# Shaping a nanobody against a DUF951 protein, one side chain at a time

An arginine stands at the start of a short strand on our target, a DUF951 domain-containing protein. Just beyond its positive charge runs a hydrophobic stretch of valine, isoleucine and leucine, with a histidine-bearing loop and a helix nearby. This is the surface that our binder, a nanobody, has to fit.

The target sequence: MIPKFEVGDVVEMKKRHPCGGWEWEVLRTGVDFRLRCRTCGRVILLPRPQFLKGVKRIVGAPGKGDGLLS

The starting nanobody: QVQLQESGGGLVQAGGSLRLSCTVSGRTVSDYALGWFRQAAGKGREFVAAMSADGIYTYHTDSVKGRFTISKDSAKNTMYLQMNSLKPEDTAVYYCAHLRYFYDEVRESDVDNWGQGTQVTVSS

A model of the two together, with the target as the first chain:
């Protein structure tokens, strides 16, 4: 079961950003995801299939279980 | 080791059209992006347009919006830049660019690999 992603969630991605970070704040969900790197502040857009393929876990979100995707 | 090769440049009169092609070889990564930059004589390279790897999401710099369209033919591993209503200020060397991610604001420093460039000259 894939958890529901919400704006404000923090996710850990499987690959590191060139800045060295791998935690991203979800700024937008839906058919695509807009993500801000928590280390350097850069913003990317990923289509939903590519986001789901690359996400490792939801981290630090109140009321959400971690580890469903790891 | 992504390799990029541009083609389709040339001389065209103002108001005319050209389509640039960029053939991508090597390997593909599903989360990469592609883009076009251009460099006029005596100036730095400036961003023109960017596209997500699947070709669905695009954006263009303001000066080319409505005139240029970035697109992709995945079967041929080729990106295009359709340039309509060309102006003399569009004269530049156009570069195909490989980007690690589809950033909301692309910078020259985001480019992992460049093509060789293709000259576009727009006469008045």
């Amino acid at each position: 079961m894939i958890p529901k992603f919400e704006v404000g969630d923090v996710v850990e991605m499987k690959k590191r950003h060139p800045c060295g970070g791998w935690e991203w704040e979800v700024l937008r969900t839906g058919v695509d995801f807009r993500l801000r790197c928590r280390t350097c502040g850069r913003v990317i857009l990923l289509p939903r299939p590519q986001f789901l393929k690359g996400v490792k876990r939801i981290v630090g979100a109140p009321g959400k279980g971690d580890g469903l995707l790891s | 080791q992504v390799q990029l090769q541009e083609s389709g440049g040339g001389l065209v009169q103002a108001g005319g059209s050209l389509r640039l092609s960029c053939t991508v070889s090597g390997r593909t990564v599903s989360d990469y992006a592609l883009g076009w930059f251009r460099q006029a004589a005596g100036k730095g390279r400036e961003f023109v347009a960017a596209m997500s790897a699947d070709g669905i999401y695009t954006y263009h710099t303001d000066s080319v919006k409505g005139r240029f369209t970035i697109s992709k033919d995945s079967a041929k591993n080729t990106m295009y830049l359709q340039m309509n209503s060309l102006k003399p200020e569009d004269t530049a060397v156009y570069y195909c660019a490989h980007l690690r991610y589809f950033y909301d604001e692309v910078r020259e420093s985001d480019v992992d690999n460049w093509g060789q460039g293709t000259q576009v000259t727009v006469s008045s």

Every structure and outcome here comes from computational prediction, and none is a laboratory measurement. Residues are numbered sequentially along each chain, without an antibody numbering scheme.

At the outset, the nanobody's third binding loop, CDR3, lies along the target strand from R42 to L45, while CDR1 reaches the target's Q50 and CDR2 its D32. Each variant adds one mutation to the working design, meaning the best so far, and is compared with it.

## 1. What happens to binding when the nanobody carries Y103T?

Predicted binding deteriorates sharply. Y103, in CDR3, hydrogen bonds to the target's H17 and rests against R42 and I44. With threonine there, the nanobody cannot be placed on the target with confidence. Threonine keeps a hydroxyl but is much shorter, so it probably cannot span the gap between loop and strand. Tyrosine stays.

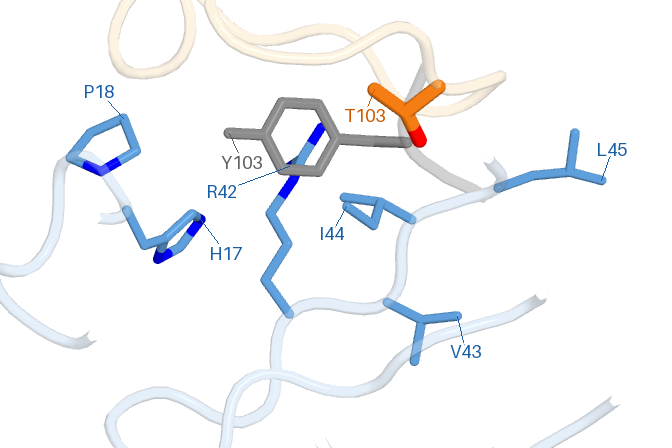
Y103T near the target's H17, R42 and I44, with the old side chain in gray, the new one in orange and target residues in blue. In every panel, a dashed line is a polar contact in that particular model; the text follows the consensus of the predictions, so the two can differ.

## 2. Does R100Q improve complementarity with the target?

Yes, predicted binding improves. R100, in CDR3, leans on the target's P18, whereas glutamine only grazes P18 and K15. The gains appear elsewhere: the binder's D31 forms a salt bridge with K15, and its Y101 settles against the same lysine. A shorter, neutral side chain may make it easier for this positively charged target loop to approach. R100Q enters the working design.

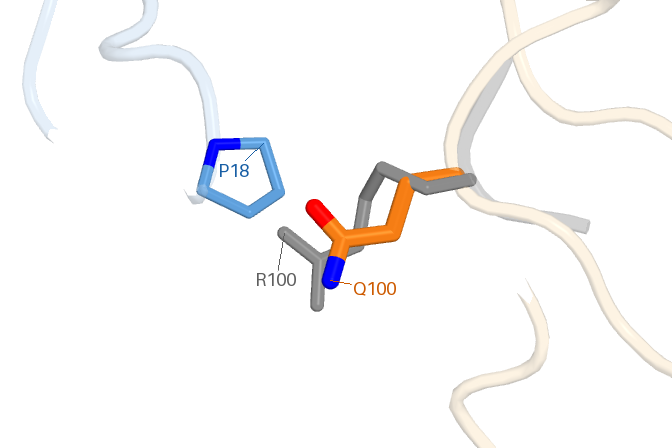
R100Q beside the target's P18.

## 3. If the F102L variant were made, would it lose its grip?

No, its predicted grip stays about the same. F102, in CDR3, lies against the target's L45, and their backbones share a hydrogen bond. Leucine gives up the side-chain contact but keeps the bond. Meanwhile the binder's Y57 gains contact with P47 and loses its hydrogen bond to D32. These shifts may cancel, or the backbone may matter more here than the ring. The working design keeps phenylalanine.

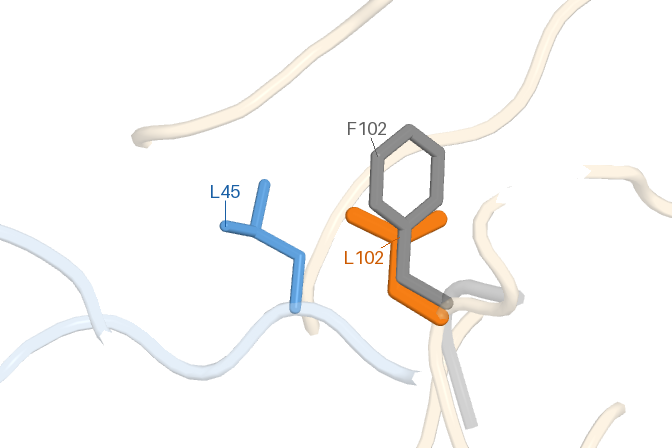
F102L next to the target's L45.

## 4. Is the Y103K variant going to bind the target worse?

Yes, far worse, according to the prediction. This CDR3 tyrosine's contacts with the target's H17, R42 and I44 give way to an interface too uncertain to describe. Lysine has length, but it lacks a flat ring and would bring a positive charge close to R42. Either could be the trouble, and the mutation is dropped.

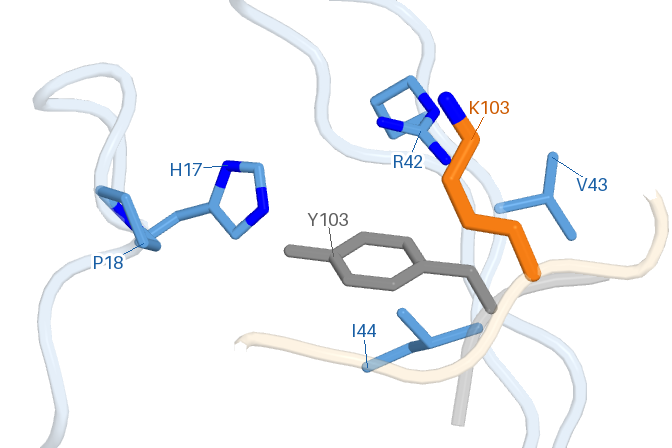
Y103K laid onto the earlier design's pose, among the target's H17, R42 and I44.

## 5. What does R107L do to binding?

Binding probably deteriorates a great deal. R107, in CDR3, sits against the target's R42, an apparently awkward meeting of like charges. Yet leucine, which removes the repulsion, leaves no dependable bound structure. Arginines can stack their flat tips together, especially with an acid nearby, and the binder's D110 supplies one. Leucine may forfeit such an arrangement, so R107 remains.

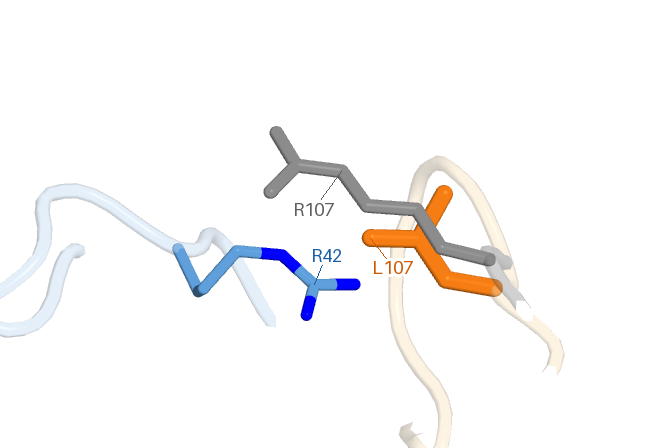
R107L beside the target's R42.

## 6. Does Y101S make for a better fit?

No, modelled binding is much worse. Y101, in CDR3, nestles among the target's K15, H17 and I44. Serine only brushes K15 and I44 and no longer reaches H17, and a new contact between the binder's Y57 and the target's P47 does not compensate. The large ring likely fills a space between loop and strand that serine leaves empty. We keep Y101.

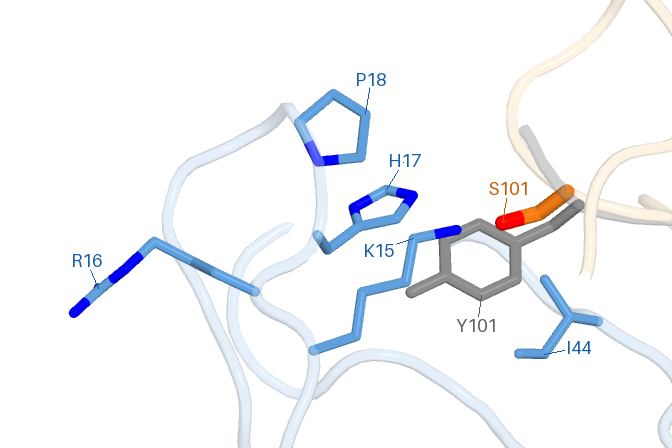
Y101S with the target's K15, R16, H17, P18 and I44.

## 7. Would Y103W loosen the nanobody's grip?

Yes, the predicted grip loosens drastically. Where the CDR3 tyrosine engages the target's H17, R42 and I44, tryptophan yields no trustworthy placement. It is aromatic and can donate a hydrogen bond, but it is wider and holds its donor in a different place. The site seems to need tyrosine's particular geometry, and tyrosine is retained.

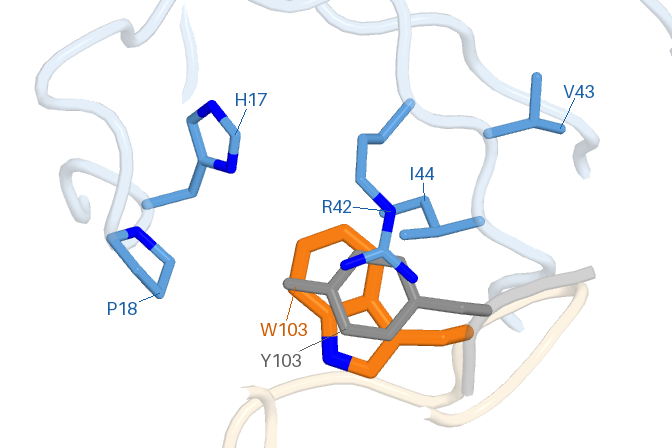
Y103W near the target's H17, R42 and I44.

## 8. Will the Y57S variant bind worse?

Yes, it is expected to bind worse. Y57, in CDR2, hydrogen bonds to the target's D32 and covers both D32 and L45. Serine keeps only a faint touch on L45. The binder's D54 picks up contact with P47, but the salt bridge from its D31 to K15 disappears. Tyrosine probably suits this mixed patch by offering a ring to the leucine and a hydroxyl to the acid, and it stays.

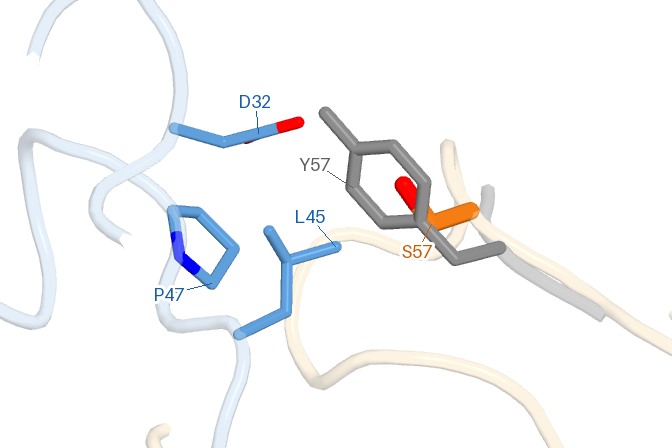
Y57S with the target's D32, L45 and P47.

## 9. How does binding respond to S30R?

Binding probably improves. In the working design S30, in CDR1, only skims the target's Q50. Arginine instead makes a backbone hydrogen bond with K15, and the binder's Q100 gains one with K15 too. D31 trades its salt bridge to that lysine for contact with Q50, while Y57 reaches P47.

A positive residue is an unexpected match for a region rich in lysine, so the benefit may come from the new hydrogen bonds and a resettling of the loops. S30R joins R100Q in the working design.

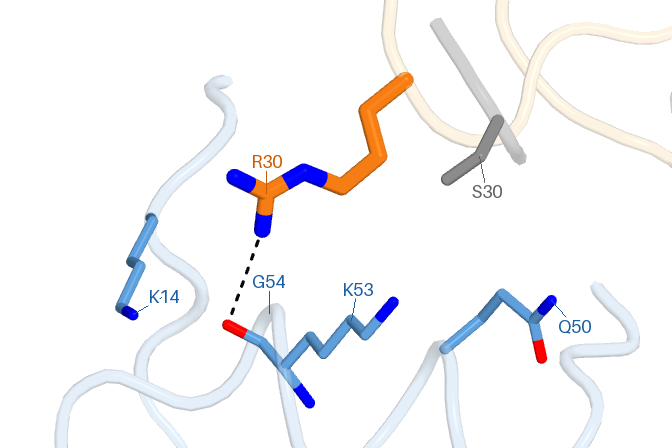
S30R near the target's K14, Q50, K53 and G54.

## 10. Does Y103I improve complementarity?

No, predicted binding worsens greatly. The CDR3 tyrosine now lies against the target's H17 as well as bonding to it, and still touches R42 and I44. Isoleucine might seem a natural partner for I44, but no reliable complex emerges. With threonine, lysine and tryptophan faring likewise, the position appears to need ring, reach and hydroxyl together. The working design is unchanged.

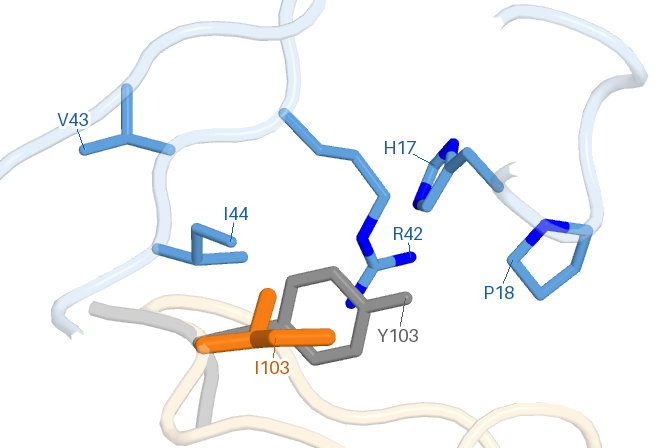
Y103I among the target's H17, R42 and I44.

## 11. If the D31Y variant were made, would its hold weaken?

Yes, its computed hold is far weaker. D31, in CDR1, tucks against the target's L46 and Q50, and with tyrosine the binding arrangement becomes uncertain. The ring may be too bulky for a spot that fits aspartate, and the negative charge near the target's lysines is lost as well. Aspartate stays.

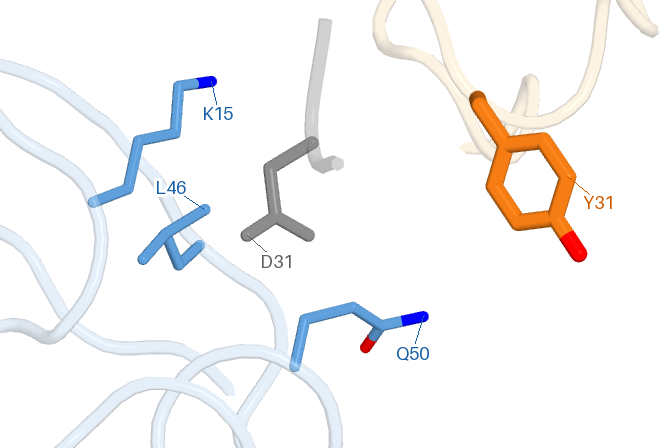
D31Y laid onto the earlier design's pose, near the target's K15, L46 and Q50.

## 12. Is D110Y going to make binding worse?

Yes, predicted binding is much worse. D110, in CDR3, forms a salt bridge with the target's R42, and the tyrosine variant finds no convincing position on the target. A neutral ring cannot replace that charge pairing, which may also be what makes the binder's R107 tolerable beside R42. D110 is kept.

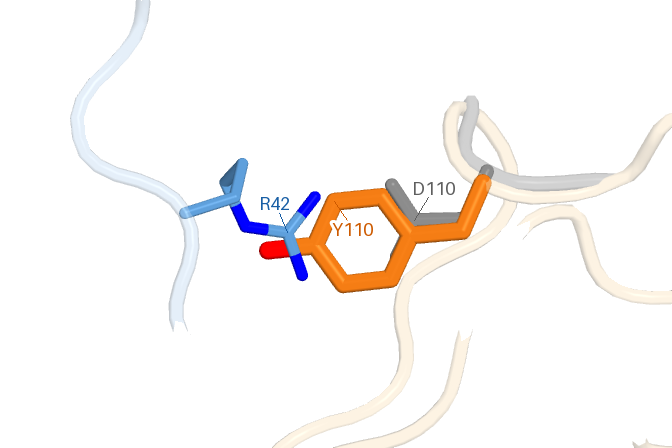
D110Y laid onto the earlier design's pose, beside the target's R42.

## 13. What happens when the nanobody carries Q100D?

Binding is predicted to fall off steeply. Q100, in CDR3, makes a backbone hydrogen bond with the target's K15 and rests on P18. Aspartate looks attractive near a lysine, yet it gives no credible complex. Since glutamine outperforms both arginine and aspartate, this spot seems to prefer a neutral polar side chain of medium length. Q100 remains.

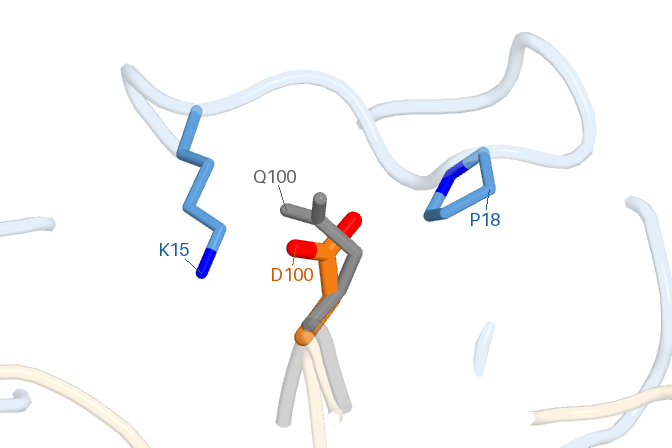
Q100D laid onto the earlier design's pose, with the target's K15 and P18.

## 14. Does R107E suit the interface better?

No, expected binding worsens severely. On paper, glutamate would turn this CDR3 arginine's like-charge contact with the target's R42 into a salt bridge, but the prediction cannot settle on a bound structure. Leucine has the same effect, which suggests that arginine contributes something specific, perhaps stacking on R42 or supporting its own loop. The contacts cannot tell us which. We keep R107.

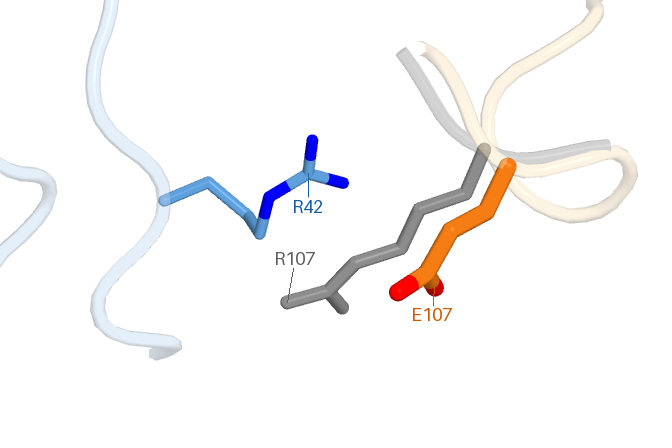
R107E laid onto the earlier design's pose, next to the target's R42.

## 15. Would the R30F variant lose its grip?

Yes, its modelled grip loosens. R30, in CDR1, makes a backbone hydrogen bond with the target's K15. Phenylalanine lacks that bond and only glances off Q50 and K53 on the helix, while the binder's Y101 loses contact with L46. The hydrophobic ring seems to find little use on this polar surface, so arginine stays.

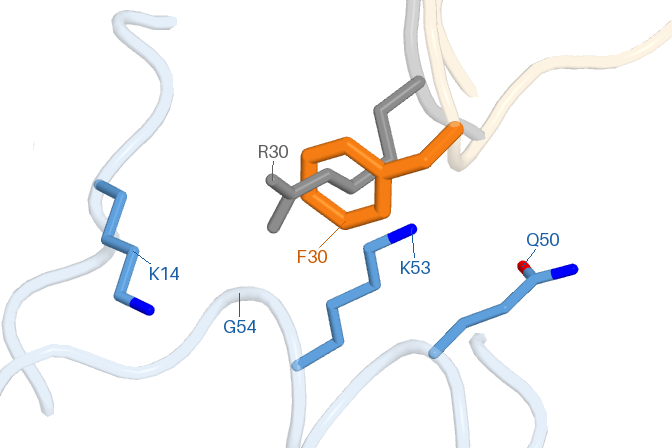
R30F near the target's K14, Q50, K53 and G54.

## 16. Will the R30Y variant bind the target worse?

Yes, predicted binding is worse. Tyrosine at this CDR1 position lies against the target's K53 and G54, and the binder's Q100 gains contact with K15. However, arginine's hydrogen bond with K15 is gone, and Y101 again parts from L46. Both aromatics share those losses, which apparently outweigh any new contact with the helix. R30 is retained.

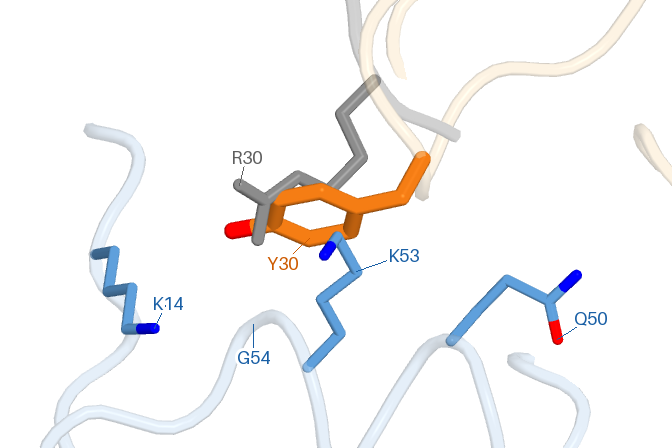
R30Y with the target's K14, Q50, K53 and G54.

## 17. What happens to binding with D31E?

Binding probably deteriorates. Glutamate keeps the charge of this CDR1 aspartate and still meets the target's L46 and Q50. The losses come elsewhere: the binder's R30 and Q100 both give up their backbone hydrogen bonds with K15, and Y57 leaves P47. One extra carbon may be enough to nudge the loops apart from the target. Together with the tyrosine result, this points to limited room, and D31 stays.

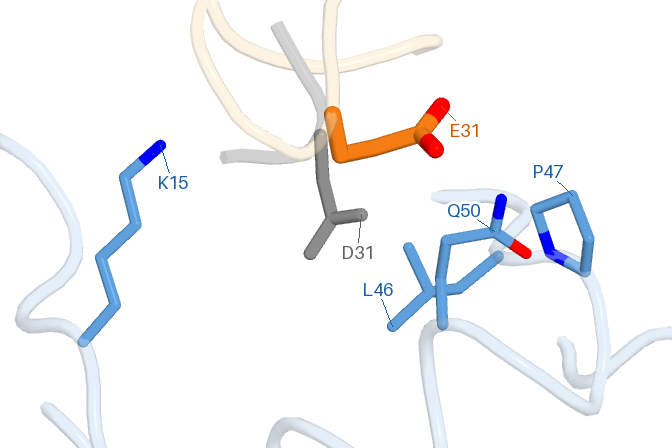
D31E among the target's K15, L46, P47 and Q50.

## What this target wants from a binder

The best design overall carries S30R and R100Q. It is predicted to bind far better than the starting nanobody, with a confidently modelled interface.

Its sequence: QVQLQESGGGLVQAGGSLRLSCTVSGRTVRDYALGWFRQAAGKGREFVAAMSADGIYTYHTDSVKGRFTISKDSAKNTMYLQMNSLKPEDTAVYYCAHLQYFYDEVRESDVDNWGQGTQVTVSS

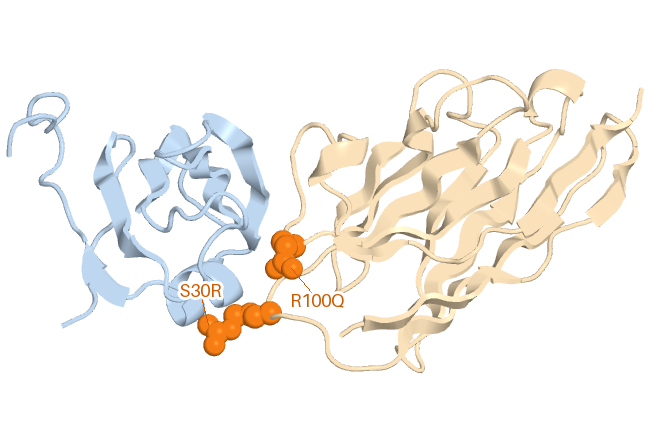
The whole final complex, with the target in pale blue, the binder in pale orange and the side chains that differ from the start as orange spheres.

The predictions favor a CDR3 laid along the target's strand, with backbone hydrogen bonds from the binder's F102 to L45, D104 to V43 and E105 to R42. Position 102 accepts leucine about as well as phenylalanine, while 104 and 105 remain untested.

Tyrosines appear to carry much of the side-chain fit. The binder's Y101 fills the space among the target's K15, H17, W24, I44 and L46. Y103 links H17 to R42 and I44, and none of the replacements tried comes close. In CDR2, Y57 bonds to D32 while covering L45 and P47.

Around the target's R42, the predictions favor keeping both the acidic D110 and the basic R107. Near its K15, they favor arginine at binder position 30, neutral glutamine at 100 and a compact aspartate at 31.

They argue against shrinking the tyrosines, putting an aromatic ring at 30 or 110, or enlarging 31. They also warn against choosing by charge alone: acids at 100 and 107 look like natural partners for this target's basic residues, yet both are predicted to bind far worse.